Designing a nanobody against a KTSC domain protein

The target is a KTSC domain-containing protein from an unclassified Hydrogenophaga: MVLDAFACSDVRESSDVSRICYDKAERYMVIQLKTTNYHYCEIDAATVQGLLQASSKRQFFQTRIRGSGSDGPFDCRTHPIPKKYRQ

The starting nanobody, numbered sequentially like the target, is: EVQLVESGGGLVQPGGSLRLSCAASGFKISRYNLAWFRQAPGKEREGVSGIYNGLDLAYYADSVKGRFTISSDNAKNTVYLQMNSLRPEDTAVYYCARAGPGSTRILTPADFEYWGKGTLVTVSS

Co-folded model of the target and the binder:
């Protein structure tokens, strides 16, 4: 479970992406797809900025952030969750 | 009443610097995404830089990266644009704008609800 303590932005212009939260110092993002939260680790600010600016946030997320799922570039199974957000 | 008032424009030589200010009233800037746009004569208004105050993130058009820095001061309710290494092609009227709630494309003019009247920046020898 991700703590509610870090900064979030609601998203109005996407049918799938409803909320993006990002801790720049910890390089940790939570994205809400409809009602389900997913987390991404060691994700740089430039990638999160690209997501925020994307005309299709769904397409950007799928291709640039999720990628190959568990083999994706920011998957928290292969990139450590910051201590601040563990448990 | 929501107002955005730009200041700090002027005439500057190439390679020079200017700092623009956008004083906001009628709302708290910490709750909104704000951006700077510019419009040169005969051209369409284009996004320059924006700030996601809720996420403490900034975004820059490619043409200004490394030269311009956007910042905000919540206590003064003011957004700034520090412009360094100015070029003649930076000559334009610069506008401050506030995005609608939940709008995250902060270089897209259609997503902005409130606009200042602009401040002129001229970069010339």
């Amino acid at each position: 479970m991700v703590l509610d303590a870090f900064a979030c932005s609601d998203v109005r212009e996407s049918s799938d992406v409803s909320r993006i939260c990002y801790d720049k110092a910890e390089r940790y993002m939570v994205i809400q797809l409809k009602t389900t939260n997913y987390h991404y680790c060691e994700i740089d600010a430039a990638t999160v900025q690209g997501l925020l600016q994307a005309s299709s946030k769904r397409q950007f997320f799928q291709t640039r952030i999720r990628g190959s799922g568990s083999d994706g570039p920011f998957d928290c199974r292969t990139h450590p969750i910051p201590k601040k957000y563990r448990q | 009443e929501v107002q955005l008032v730009e200041s700090g424009g002027g005439l500057v030589q190439p390679g020079g610097s200017l700092r623009l200010s956008c004083a906001a009233s009628g709302f708290k800037i910490s709750r909104y995404n704000l951006a700077w746009f510019r419009q040169a004569p005969g051209k369409e208004r284009e996004g320059v830089s924006g700030i996601y105050n809720g996420l403490d993130l900034a975004y820059y058009a490619d043409s200004v990266k490394g030269r311009f820095t956007i910042s905000s001061d919540n206590a003064k309710n003011t957004v700034y644009l520090q412009m360094n290494s100015l070029r003649p092609e930076d000559t334009a009227v610069y506008y401050c704008a506030r995005a609608g709630p939940g709008s995250t494309r902060i270089l897209t003019p259609a997503d902005f609800e409130y606009w200042g009247k602009g401040t002129l920046v001229t970069v010339s020898s």

All structures and outcomes here are computed predictions about the interface, not measurements.

What does S103→K do in the binder's CDR3 loop, where serine hydrogen-bonds to target R12? The modelled interaction gets stronger, and this variant becomes the current lead. Lysine only grazes target E13, while binder P101 now rests against R12 and binder D111 sits near the like-charged E13. These contacts do not explain the gain, but the serine's bond appears dispensable.

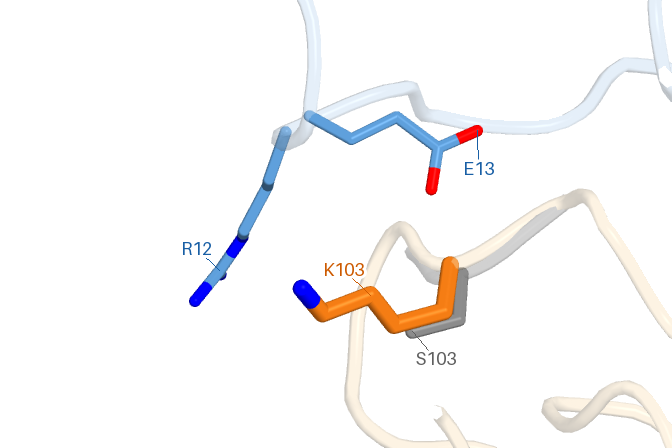
S103→K near target R12 and E13, with the old side chain gray, the new one orange and target residues blue. The close-ups each come from a single predicted structure, whose polar contacts are dashed; only those that persist from model to model count as bonds in the text.

What about R105→N in CDR3, where arginine lies against Q53 on a target helix? The variant ranks lower. Asparagine still touches Q53, but binder P101 loses contact with target R12, so the longer arginine may help position the loop.

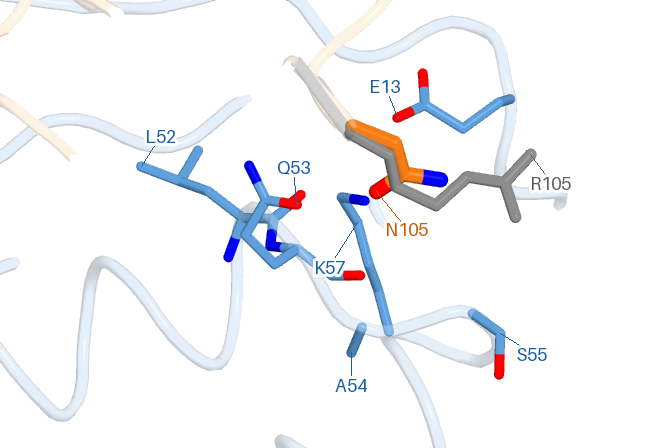
R105→N beside target L52, Q53, A54 and S55.

How does P101→K fare, replacing the CDR3 proline that leans on target R12? The rank is essentially unchanged, and proline stays. Lysine also lies against R12, suggesting that this contact does not require a ring.

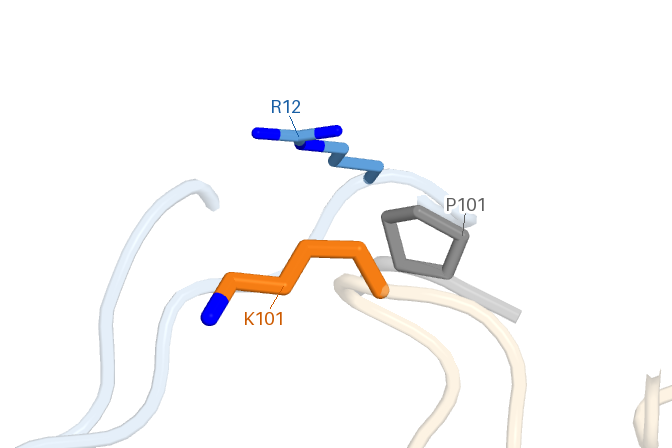
P101→K beside target R12.

Next door, binder G102 makes a backbone-to-backbone hydrogen bond with target R12, so what follows from G102→D? The modelled interaction gets much weaker. That bond disappears, and aspartate presses against target D10 and R12. It probably crowds a close backbone approach while placing two negative charges together.

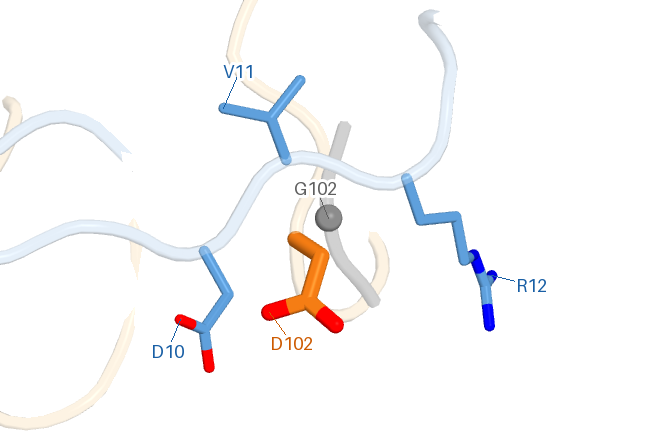
G102→D with target D10, V11 and R12.

Binder L107 in CDR3 only brushes target Q53, so what comes of L107→I? The change is computed to be unfavorable. Isoleucine brushes Q53 too, but binder I106 loses its backbone hydrogen bond to Q53, and binder T104 stops packing against target K57. Branching close to the backbone may disturb these neighbors.

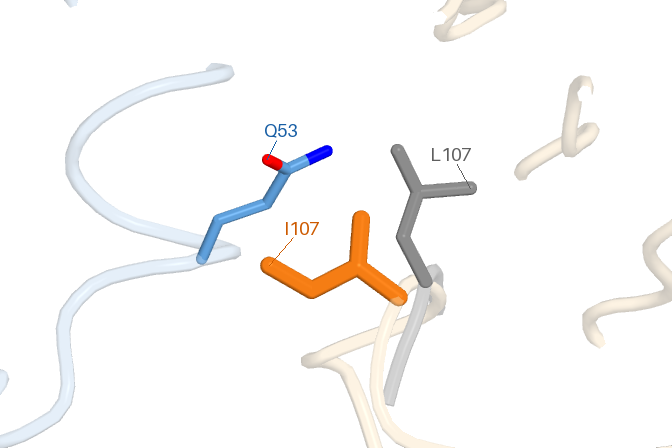
L107→I near target Q53.

In CDR2, what happens with Y52→W, where the binder's tyrosine rests on target L52? This variant ranks higher and becomes the current lead. Tryptophan covers target Q49, L52 and Q53, and its broader ring probably buries more of that helix face.

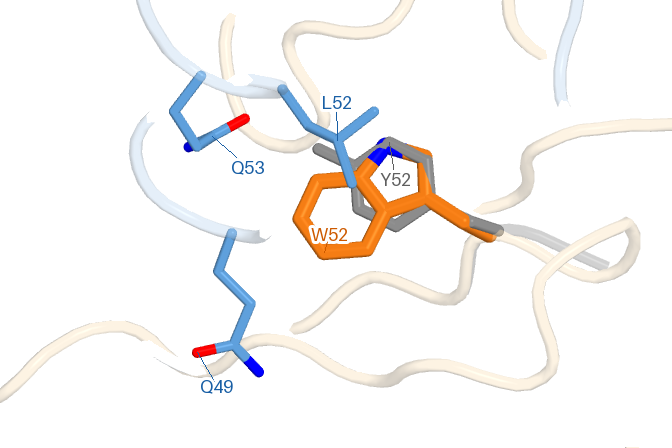
Y52→W with target Q49, L52 and Q53.

What do G54→K/A58→P/F112→M do together? In CDR2, G54 bonds backbone to backbone with target C8 and the A58 backbone bonds to target Q49, while F112 in CDR3 has no steady target contact. The combination is computed to be favorable, and all three changes enter the current lead. Lysine merely skims target A7 and C8, proline keeps the Q49 bond, and methionine makes no steady contact. Proline might stiffen the loop, but the contacts offer no explanation and no single change can take credit.

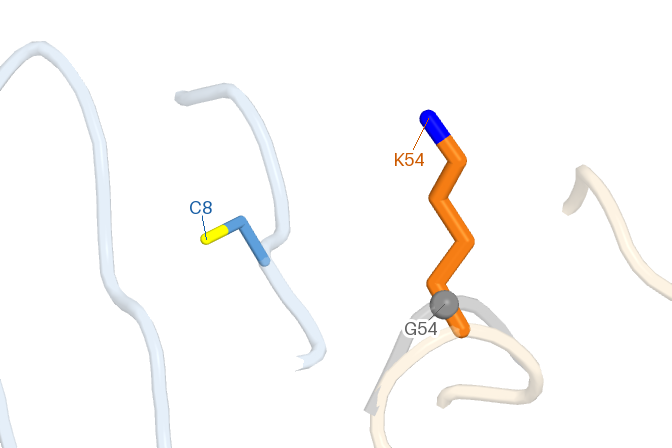
G54→K near target C8.

How about W52→R/L57→D/G102→P? Binder W52 covers the target helix, binder L57 rests on target Y22 and K24, and binder G102 bonds to the target's R12 backbone. The variant ranks far lower, with no reliable bound arrangement predicted. Two hydrophobic side chains become charged, and proline lacks a backbone NH to donate. Any of these could be responsible.

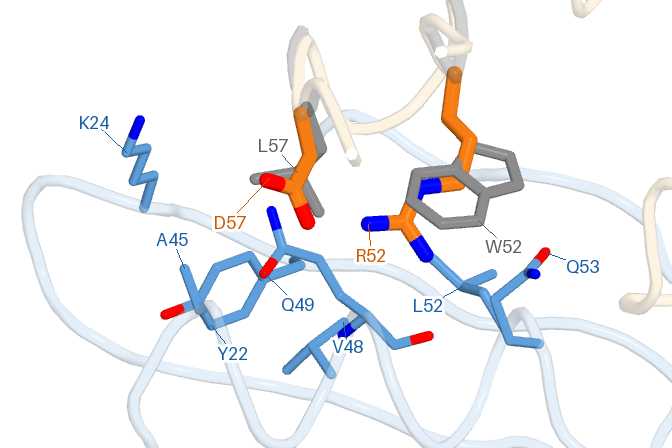
W52→R/L57→D laid onto the earlier pose, with target Y22, K24, Q49, L52 and Q53.

Back in CDR3, what does K103→M do, given that lysine only grazes target E13? The modelled interaction holds about steady, and lysine stays. Methionine packs against E13 without any charge, so the earlier gain probably did not depend on charge attraction.

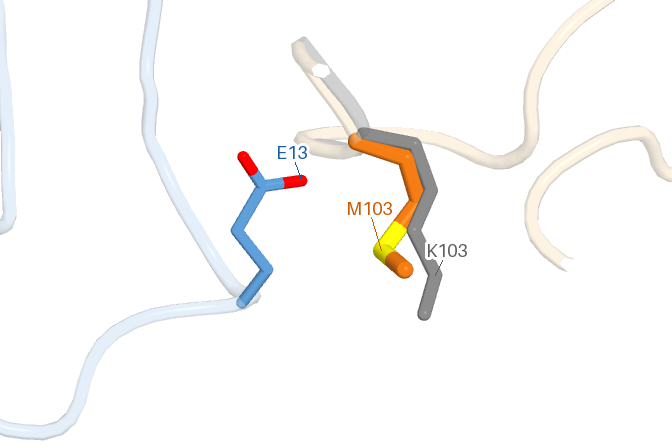
K103→M beside target E13.

What follows from Y59→Q/T104→Q/L107→Y? Binder Y59 in CDR2 lies on target Q49 and Q53, and binder L107 brushes Q53. Binder T104 hydrogen-bonds to target E13, K57 and the L52 backbone, and packs against the latter two residues. The combination is computed to be strongly unfavorable. The nanobody shifts, putting its Q59 on target N37, its Q104 on target H39 and its Y107 near target T35 and T36. Glutamine may be too long for threonine's niche, though the other changes could contribute.

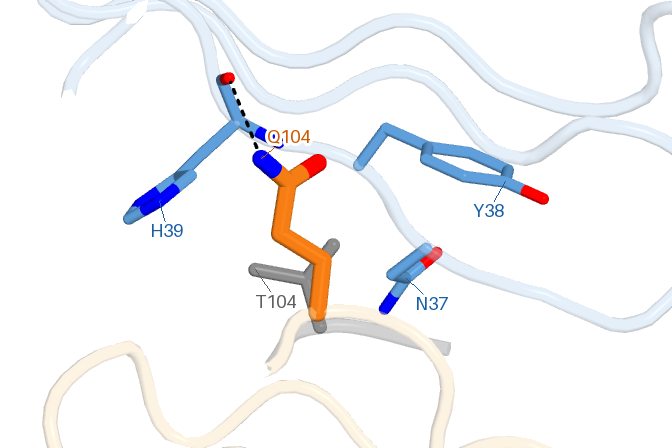
T104→Q with target N37, Y38 and H39, the old binder laid onto the new pose.

What does G102→E do at the binder's backbone bond with target R12? The variant ranks lower, though less severely than with aspartate. Glutamate keeps the bond and adds a salt bridge to R12, but it also approaches target D10. Its extra reach may ease the crowding without removing the repulsion.

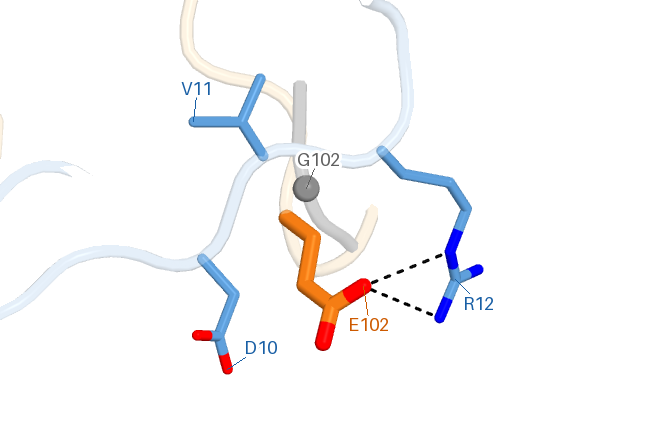
G102→E with target D10, V11 and R12.

And Y59→E alone, replacing the binder's ring on target Q49 and Q53? The variant ranks far lower, and the prediction finds no dependable placement for it. A charged glutamate is probably a poor substitute for a flat ring covering these neutral side chains.

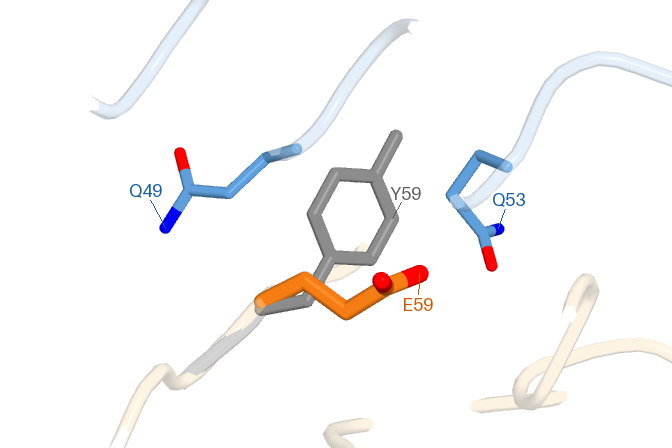
Y59→E laid onto the earlier pose, with target Q49 and Q53.

What about L107→F, at the binder's glancing contact with target Q53? The change is computed to be neutral, and leucine stays. Phenylalanine hardly touches Q53 either, so its bulk seems to go unused. Like leucine, it lacks isoleucine's branch next to the backbone.

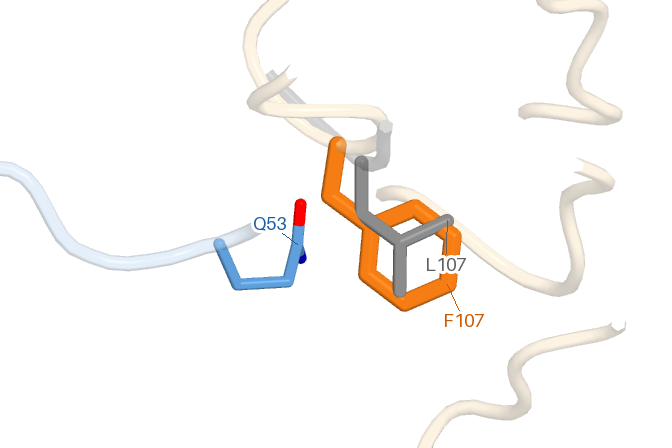
L107→F near target Q53.

How does Y59→H/T104→S/I106→T fare? Binder Y59 covers target Q49 and Q53, binder T104 bonds to target E13, L52 and K57, and binder I106 both packs on Q53 and bonds to it through the backbone. The modelled interaction becomes much weaker. Histidine reaches only Q53, serine keeps the hydrogen bonds but loses packing on K57, and threonine trades packing for another bond to Q53. Hydrogen bonds apparently cannot replace the lost surface, though the three effects cannot be separated.

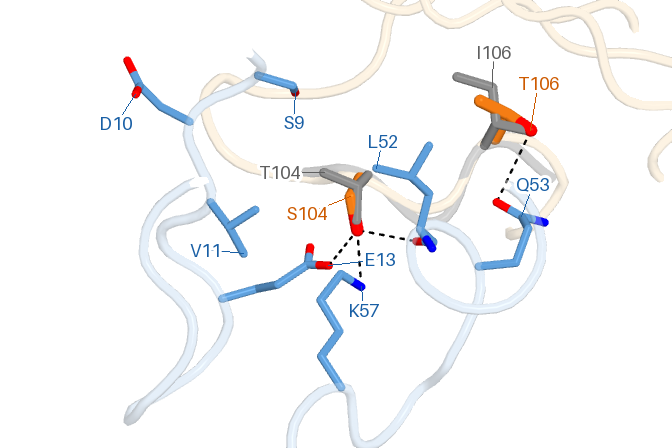
T104→S/I106→T with target E13, L52, Q53 and K57.

What comes of P58→L/Y59→N/I106→V, where the binder's P58 backbone bonds to target Q49, its Y59 covers Q49 and Q53, and its I106 holds Q53? This variant ranks far lower. Both backbone bonds survive and asparagine hydrogen-bonds to Q53, but binder positions 52, 59 and 106 all stop packing on Q53. Uncovering that residue is a plausible cause, shared among the changes.

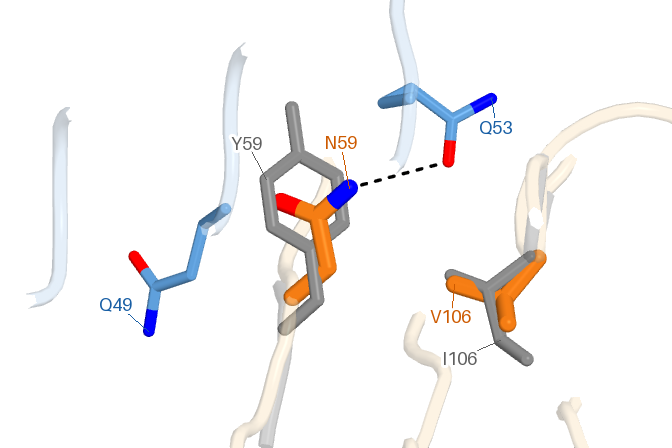
Y59→N/I106→V with target Q49 and Q53.

What does D111→N do in CDR3, where aspartate sits near the equally negative target E13? The rank stays about the same, and aspartate remains. Asparagine replaces the like-charge pairing with a hydrogen bond, so that repulsion was probably mild, perhaps screened by water.

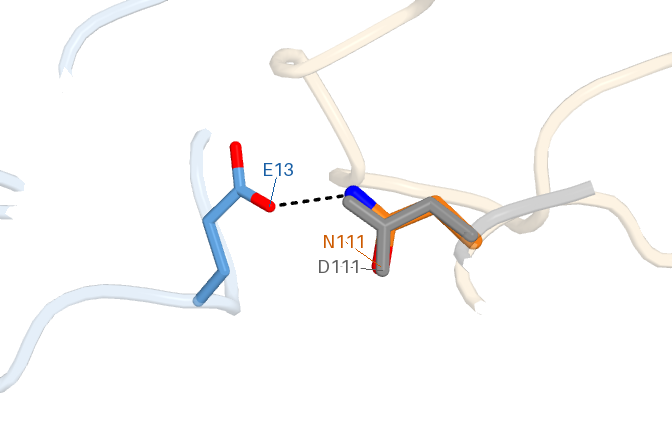
D111→N beside target E13.

The best design overall carries Y52→W/G54→K/A58→P/S103→K/F112→M and ranks far higher than the start, with a confidently predicted interface: EVQLVESGGGLVQPGGSLRLSCAASGFKISRYNLAWFRQAPGKEREGVSGIWNKLDLPYYADSVKGRFTISSDNAKNTVYLQMNSLRPEDTAVYYCARAGPGKTRILTPADMEYWGKGTLVTVSS

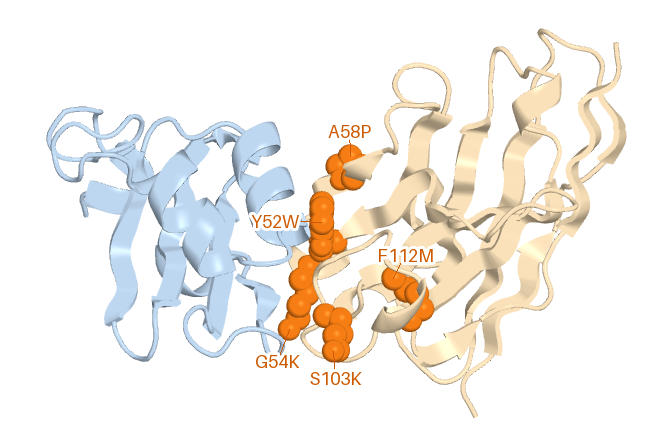
The final complex, with the target pale blue, the binder pale orange and the changed side chains as orange spheres.

The predictions favor broad packing over the target's Q49, L52 and Q53, with tryptophan at binder position 52, tyrosine at 59 and isoleucine at 106. Every variant that replaced Y59 ranked far lower, although only glutamate was tested alone. The binder's leucines at 55 and 57 add hydrophobic contact, the first with target A7, C8, S9 and L52, the second with target Y22 and K24.

In CDR3, the predictions favor keeping glycine at 102 for its backbone bond to target R12, and threonine at 104 for its bonds and packing among target E13, L52 and K57. They prefer lysine or methionine to serine at 103, and arginine to asparagine at 105, while 101 and 111 tolerate the changes tried. They argue against acids at 102 near target D10, isoleucine at 107, and trading packing on the target helix for small polar side chains, even when a hydrogen bond is gained.